Interviewer: The target is the multifunctional methyltransferase subunit Trm112 from Pezizomycotina: MKLLTLNFLTCAVKTCKSSSDSFPLHPKDAELASDDVEVNPELLVNLLPRLDWKALKTTSAEVFLPSCIYPLGFPQLPDSPPTIEQLQSDDKLLKDLHSLLMETNLMEGKLVCGVCGHEYAVREGIPNFLLPSHLV

The starting antibody Fv, numbered sequentially along each chain, is: VH: QVQLVESGGGVAQPGRSLRLSCAASGFTINDYAMHWVRQAPGKGLEWVAGIRRKSNKTYYTDSVKGRFTISRDNSRSTLYLDINSLRAEDTAVYYCARDGLYSYSSDDYLWGLGTLVTVSS VL: DIQVTQSPSSLSAFVGDRVTITCRASQGIGPEVNWYQQKPGRAPKLLISSFFYPARGVPSRFTASGSGTHFTLTISSLQPEDFATYYCQQLLGDVYAAFGGGTKVDIK

Predicted starting complex, target first:
């Protein structure tokens, strides 16, 4: 599962659907892997306006702080999302963002809702979002 | 040129077995996740099976588990689908597909033309 | 298995109309949804890849959006060549996939 995917996931528990705090899901006990993906600047430009930047900073910090071995070149994201011009003029920024968004994979661990505490398992890079029927 | 060519389709009776082949050219088949997708006449697309890149891990839709086996022969650049215990509902065009794990471009997403399997008694 | 529900199953519209096709997954999946166009007797053609990225050569009238379990394909101004069936494909992890039931678009 790409770390980027967390930027688009909310808790599926029925009582959480109305709460803004059900996003993002929080990674815990995360084991990361790198994937070698060719840089596509146009993809990153298209993706930027769709990101929740605050959630990205939060989730990247949560996977990053426990493990210094894979700080994928991003010890700290800027407070505001970069502009298209910044991406086009700063090769290091482009590569660092690409590494974080496209090359960082959550292979093992769990995704935890900040509201209800429900834990969604991740095994072999595959998240399990199935819920018992009483919670849907 | 990058290409996928399916073969091994045909008419078979229920309960028989069939092997579909997908010959890959112009790329290293082990570097990509590979899939079989089928389409029954006049119906929608159904993902059937997948094999992970650089791995022997395989995945199946529930309706084919235990009957279908996806496999890859890297030395022959060929993907297989072994279909056992054929059923009438297995009648479909079977497509071989390469997942575009790199760059997310249309050039990386590759489909064959399909091979028809007809199961009739 | 992941269940993917696509709506509508068919529609008819005039050239120039705005068309919206909806895909809903049984699980929260994020933006790892592909969109395909299929014309009769042909293999599917990728329109929009994961993370709402249009494939090379796809006209700008095709856009995708969504979050959580709910995703859309929009054709901003329907053209005569857009007569086809459209499929969403949900990805989960690197290899597992499921298709929506398809949406047949007829142009009046």
């Amino acid at each position: 599962m790409k770390l980027l995917t967390l930027n688009f996931l909310t808790c599926a528990v029925k009582t959480c659907k109305s709460s803004s705090d059900s996003f993002p899901l929080h990674p815990k006990d995360a084991e990361l892997a790198s994937d070698d993906v060719e840089v596509n600047p146009e993809l990153l430009v298209n993706l930027l306006p769709r990101l929740d930047w605050k959630a990205l900073k939060t989730t990247s910090a949560e996977v990053f702080l426990p493990s210094c071995i894979y700080p994928l070149g991003f010890p700290q994201l800027p407070d505001s999302p970069p502009t298209i011009e910044q991406l086009q003029s700063d090769d290091k920024l482009l590569k660092d963002l690409h590494s974080l968004l496209m090359e960082t994979n959550l292979m093992e661990g769990k995704l935890v809702c900040g509201v209800c505490g429900h834990e969604y398992a991740v095994r072999e890079g595959i998240p399990n979002f199935l819920l018992p029927s009483h919670l849907v | 040129q990058v290409q996928l060519v399916e073969s091994g389709g045909g008419v078979a009776q229920p309960g028989r077995s069939l092997r579909l082949s997908c010959a890959a050219s112009g790329f290293t088949i082990n570097d990509y996740a590979m899939h079989w997708v089928r389409q029954a006449p006049g119906k929608g697309l159904e993902w059937v099976a997948g094999i992970r890149r650089k791995s022997n891990k395989t995945y199946y839709t529930d309706s084919v588990k235990g009957r279908f086996t996806i496999s890859r022969d890297n030395s022959r650049s060929t993907l297989y689908l072994d279909i056992n215990s054929l059923r009438a509902e297995d009648t479909a065009v079977y497509y071989c597909a390469r997942d575009g794990l790199y760059s997310y471009s249309s050039d990386d997403y590759l489909w064959g033309l399909g091979t028809l399997v007809t199961v009739s008694s | 298995d992941i269940q993917v529900t696509q709506s509508p199953s068919s529609l008819s519209a005039f050239v120039g109309d705005r068309v919206t096709i909806t895909c809903r997954a049984s699980q929260g999946i994020g933006p790892e949804v592909n969109w395909y166009q299929q014309k009769p007797g042909r293999a599917p053609k990728l329109l929009i890849s994961s993370f709402f990225y249009p494939a090379r050569g796809v006209p700008s009238r095709f856009t995708a959006s969504g979050s959580g379990t709910h995703f859309t394909l929009t054709i901003s101004s329907l053209q005569p060549e857009d007569f086809a069936t459209y499929y969403c494909q949900q990805l989960l992890g690197d290899v597992y996939a499921a298709f929506g039931g398809g949406t047949k678009v007829d142009i009046k």

Where do they meet?

Designer: VL covers the target's helical residues Leu4, Thr5, Phe8 and Arg50, and reaches the loop from Ile126 to Leu130. VH faces its Asp35, Glu124, Leu43 and Met102. Every structure and effect here is predicted, with no binding measurements behind it.

Interviewer: What does VH R52G with VL Q27A/F52V do?

Designer: It is predicted to weaken binding greatly. VH Arg52 hydrogen-bonds to the target's Glu124 backbone, VL Gln27 lies against its Phe129 and Leu130, and VL Phe52 against its Phe8 and Arg50. With all three shortened, no reliable pose emerges, and blame cannot be divided.

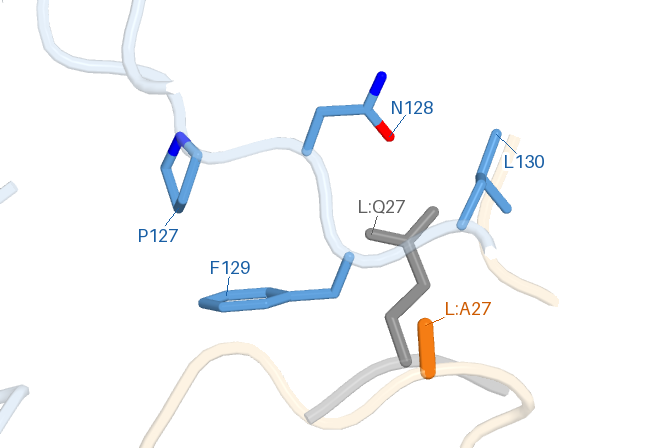
VL Q27A near target Phe129 and Leu130, with the old side chain gray, the new orange and target residues blue. Throughout, dashed lines are the polar contacts of just the one model drawn; a bond that most other predictions lack is treated as absent in the text.

Interviewer: And VH R53K with VL F51W/F52Y?

Designer: The modelled interface deteriorates sharply. Originally, VH Arg53 forms a salt bridge with target Asp35, and VL Phe51 touches target Lys2 and Leu4. The edits preserve charge and aromatic character, yet together leave the pose uncertain.

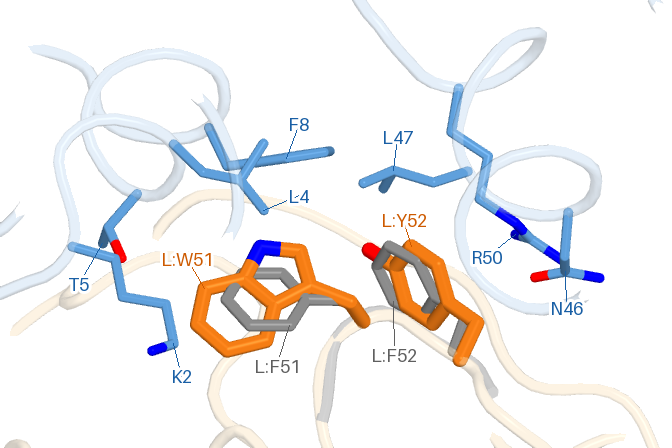
VL F51W/F52Y near target Leu4, Phe8 and Arg50.

Interviewer: What about VH Y59R, in CDR-H2?

Designer: It is predicted to be tolerated, without gain. Tyrosine rests on target Ile126, while arginine finds no steady partner. New backbone hydrogen bonds to target Asp36 and Glu38 may compensate. The start remains the running best.

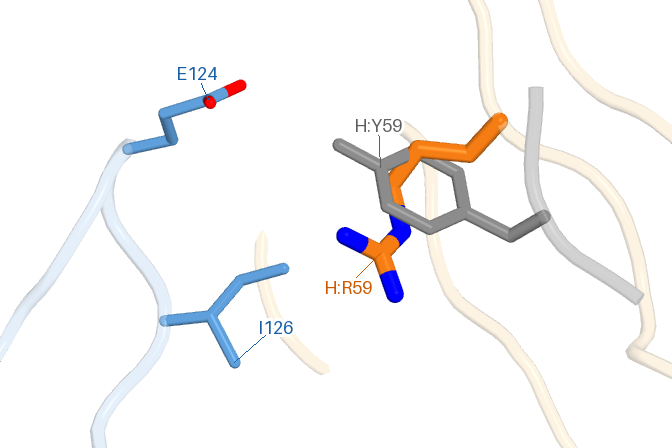
VH Y59R near target Glu124 and Ile126.

Interviewer: VL F52D, in CDR-L2?

Designer: It is expected to reduce affinity severely, with no dependable pose. Aspartate might pair with target Arg50, but apparently cannot replace a ring lying against that residue and Phe8.

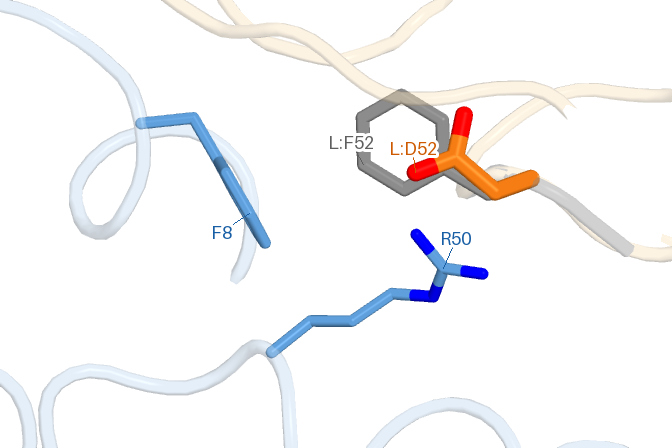
VL F52D near target Phe8 and Arg50.

Interviewer: And next door, VL F51L?

Designer: That is predicted to be very damaging, and the pose is unresolved. Leucine stays hydrophobic, so the contact with target Lys2 and Leu4 probably depends on phenylalanine's shape.

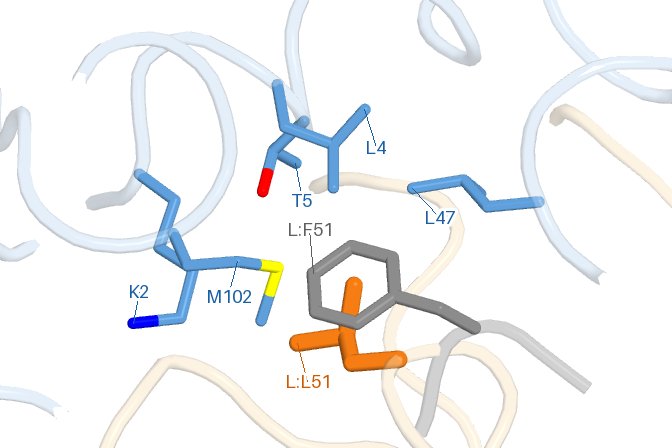
VL F51L near target Lys2 and Leu4.

Interviewer: How does VH L101F with VL G28S/Y53L fare?

Designer: The modelled interface improves, making this the running best. VL Leu53 trades tyrosine's hydrogen bond to target Asn40 and contact with Glu42 for packing on Asn46, keeping Leu43. VH Phe101 grazes target Lys2 instead of Val37, and VL Ser28, like glycine, brushes target Phe129. VH Tyr104 also gains target Leu4. No single edit can take the credit.

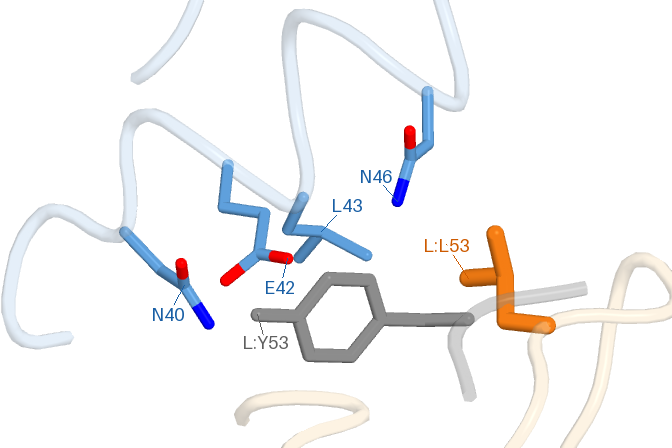
VL Y53L near target Asn40, Glu42, Leu43 and Asn46.

Interviewer: On that design, what does VL F52V do alone?

Designer: It is predicted to weaken binding substantially. Phenylalanine only skims target Arg50 here, but valine holds no steady contact and the pose shifts. The ring may help position its loop.

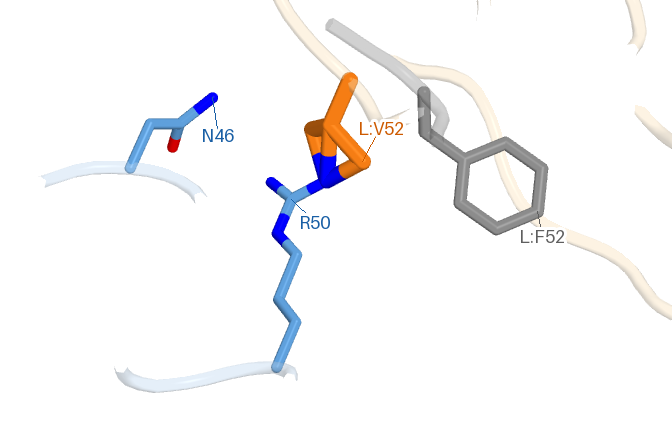
VL F52V near target Asn46 and Arg50.

Interviewer: And VL S28D/L53S/V95A?

Designer: The modelled interface deteriorates badly, in a different pose. VL Asp28 leaves target Phe129 and pairs with Lys2, but sits near the like-charged Asp35. VL Ser53 loses target Leu43 and Asn46, and VL residue 95 moves from target Ile126 to Arg50. A new salt bridge does not rescue the combination.

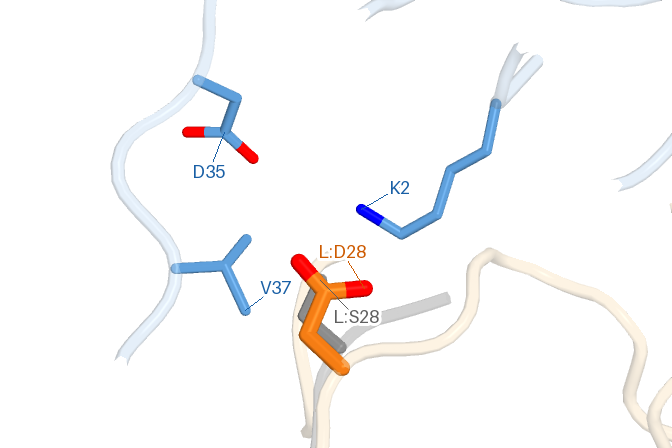
VL S28D near target Lys2, Asp35 and Val37.

Interviewer: What about VH S103L, in CDR-H3?

Designer: A large drop in affinity is expected. Serine lightly touches target Val37, Leu43 and Met102, whereas leucine packs against Val37 alone. There may be little room here.

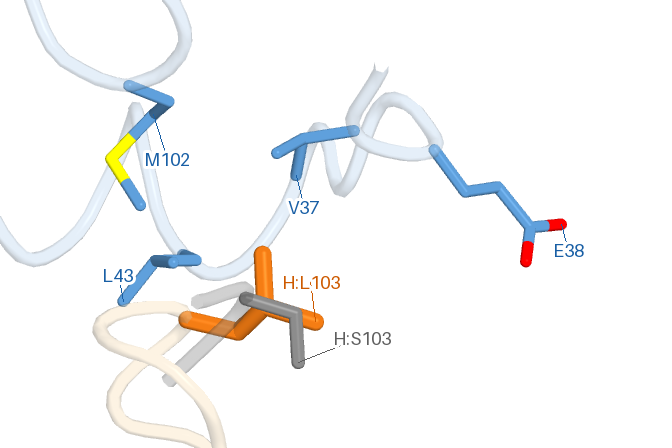
VH S103L near target Val37, Leu43 and Met102.

Interviewer: And VH Y104W?

Designer: It is predicted to be highly damaging. Tryptophan touches the same target residues as tyrosine, Lys2, Leu4, Leu43 and Met102, and VH Phe101 now packs against Lys2. The contacts do not explain the loss.

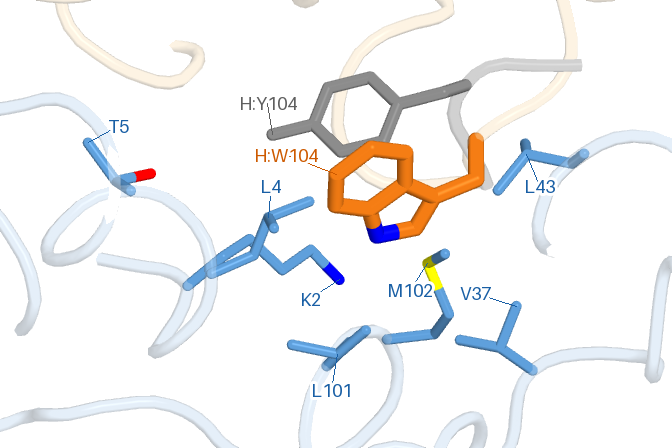
VH Y104W near target Lys2, Leu4, Leu43 and Met102.

Interviewer: What happens with VH S103Y?

Designer: Binding is predicted to weaken markedly, with no trustworthy pose. Both larger replacements fare poorly, suggesting that the space beside target Val37 and Met102 suits a small residue.

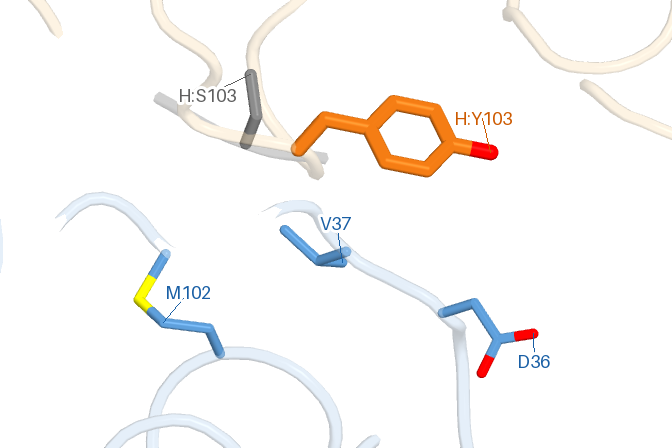
VH S103Y near target Asp36, Val37 and Met102.

Interviewer: And VH Y104L?

Designer: It is expected to enhance affinity greatly, and becomes the running best. Leucine leaves tyrosine's partners for target Glu42 and Asn46. VH Lys54 gains a salt bridge with target Asp35 and a hydrogen bond to the Asp36 backbone, and VH Phe101 packs on target Lys2. VH Tyr102 loses its backbone hydrogen bond to that lysine, and VL Leu53 loses target Leu43. Shedding the ring plausibly lets the loops settle better.

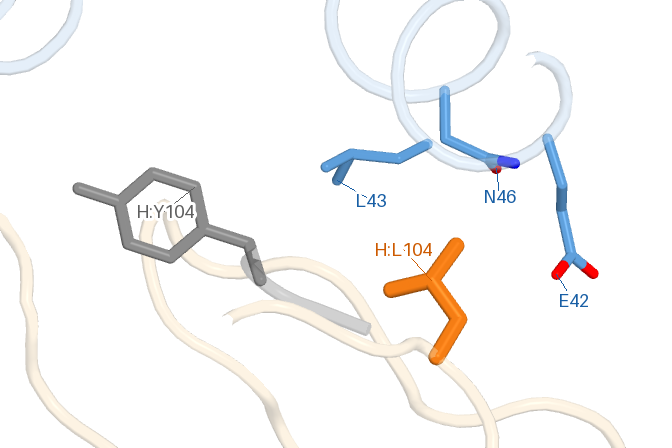
VH Y104L near target Glu42, Leu43 and Asn46.

Interviewer: From there, what does VL P31E/F51E/F52A do?

Designer: The modelled interface deteriorates drastically, leaving no credible pose. VL Pro31 and Phe51 together cover target Leu4, Thr5, Phe8 and Leu47, while VL Phe52 makes a backbone hydrogen bond to target Arg50. Two charges probably suit this largely nonpolar patch poorly, though the edits are not separated.

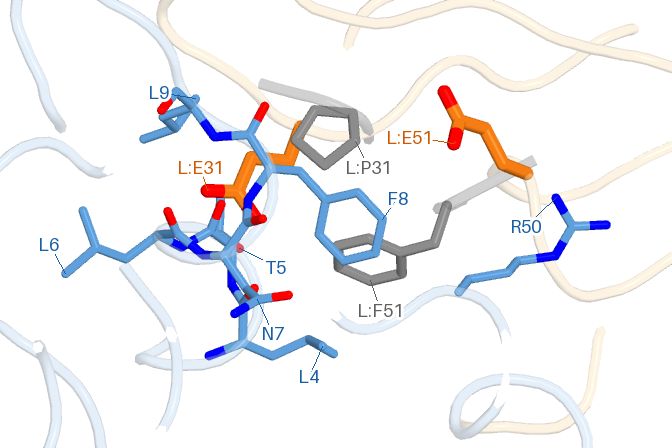
VL P31E/F51E near target Leu4, Thr5 and Phe8.

Interviewer: And VL Q27I, in CDR-L1?

Designer: It is predicted to be severely damaging, and the pose becomes uncertain. Glutamine lies against target Phe129 and Leu130 while hydrogen-bonding to the Phe129 backbone. Isoleucine lacks that reach and polar tip, which may explain the loss.

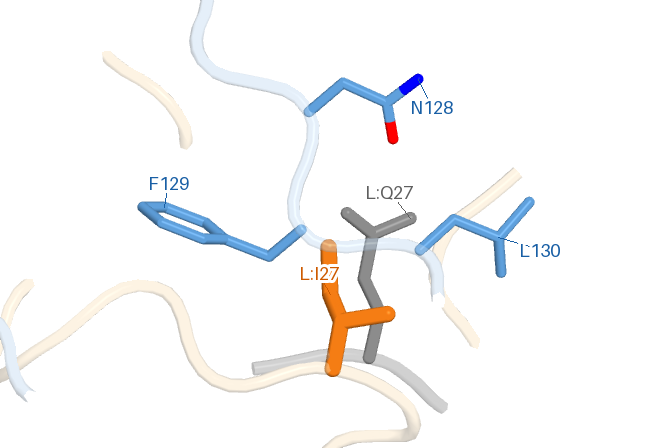
VL Q27I near target Phe129 and Leu130.

Interviewer: What about VL F51I?

Designer: Affinity is expected to fall steeply. Isoleucine keeps target Leu47 but loses Leu4, Thr5 and Phe8, and CDR-L1 loses contacts with target Phe129. New packing on target Leu4 and Ile126 from elsewhere seems unable to replace the flat ring.

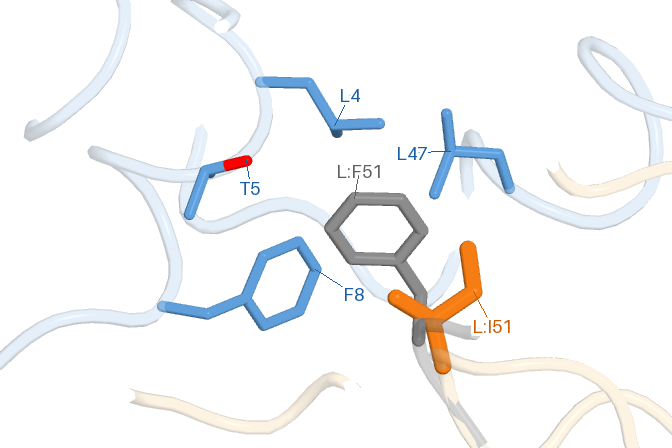
VL F51I near target Leu4, Thr5, Phe8 and Leu47.

Interviewer: And VL L92E, in CDR-L3?

Designer: It is predicted to be tolerated, but is not carried forward. Glutamate retains target Ile126 and gives up Pro127. VH Tyr59 also loses Ile126, and VL Gln27 its hydrogen bond. The contacts do not show why this costs so little.

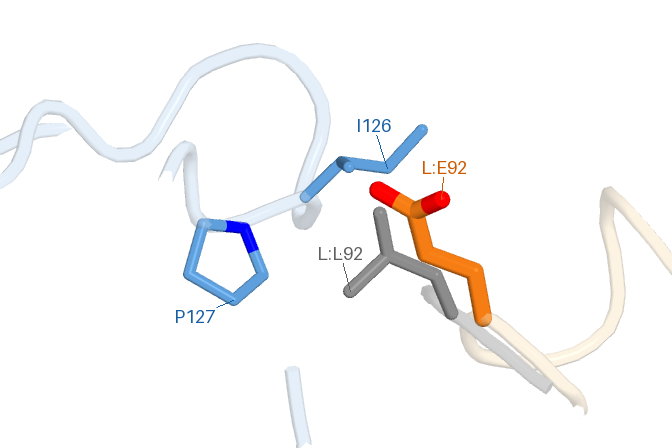
VL L92E near target Ile126 and Pro127.

Interviewer: What does VL L53I do?

Designer: Predicted binding is essentially unchanged, so leucine stays. Both isomers pack against target Asn46, Leu47 and Arg50, suggesting that either shape fits.

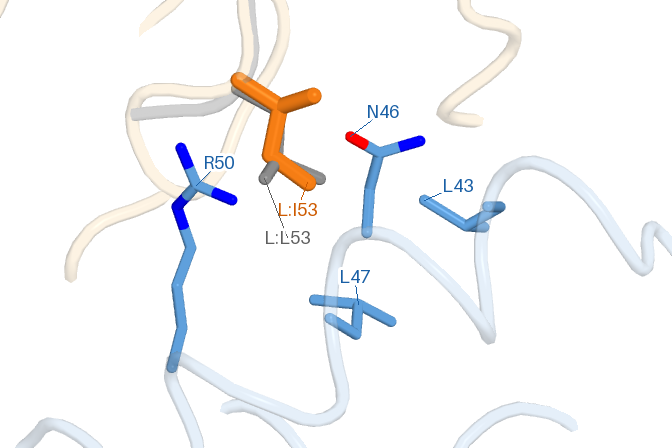
VL L53I near target Asn46, Leu47 and Arg50.

Interviewer: Which design is best overall?

Designer: The one carrying VH L101F/Y104L and VL G28S/Y53L, which has a confidently modelled interface and is predicted to bind far better than the start: VH: QVQLVESGGGVAQPGRSLRLSCAASGFTINDYAMHWVRQAPGKGLEWVAGIRRKSNKTYYTDSVKGRFTISRDNSRSTLYLDINSLRAEDTAVYYCARDGFYSLSSDDYLWGLGTLVTVSS VL: DIQVTQSPSSLSAFVGDRVTITCRASQSIGPEVNWYQQKPGRAPKLLISSFFLPARGVPSRFTASGSGTHFTLTISSLQPEDFATYYCQQLLGDVYAAFGGGTKVDIK

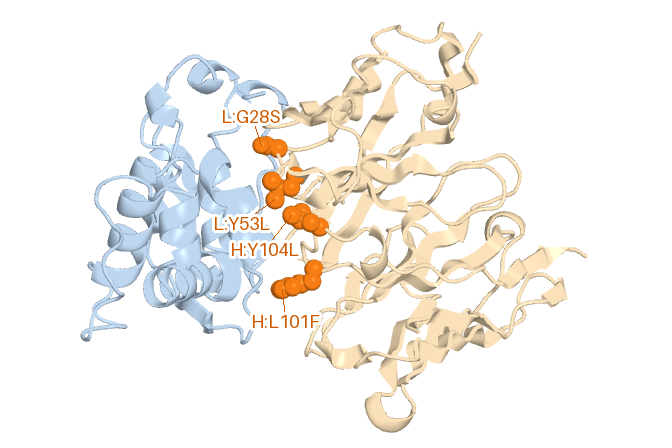
The final complex, with the target pale blue, the binder pale orange and changed side chains as orange spheres.

Interviewer: So what does this target want from a binder?

Designer: The predictions favor phenylalanine at VL 51, over target Leu4, Thr5, Phe8 and Leu47, and at VL 52, beside target Arg50. They favor glutamine at VL 27 against target Phe129, leucine or isoleucine at VL 53, a small serine at VH 103 and leucine at VH 104. The best model also places basic CDR-H2 residues against target Asp35 and Glu124, though no round isolates their contribution. VH 59 and VL 92 appear more forgiving. The predictions argue against replacing either VL phenylalanine or VL Gln27, enlarging VH 103, or putting an aromatic ring at VH 104.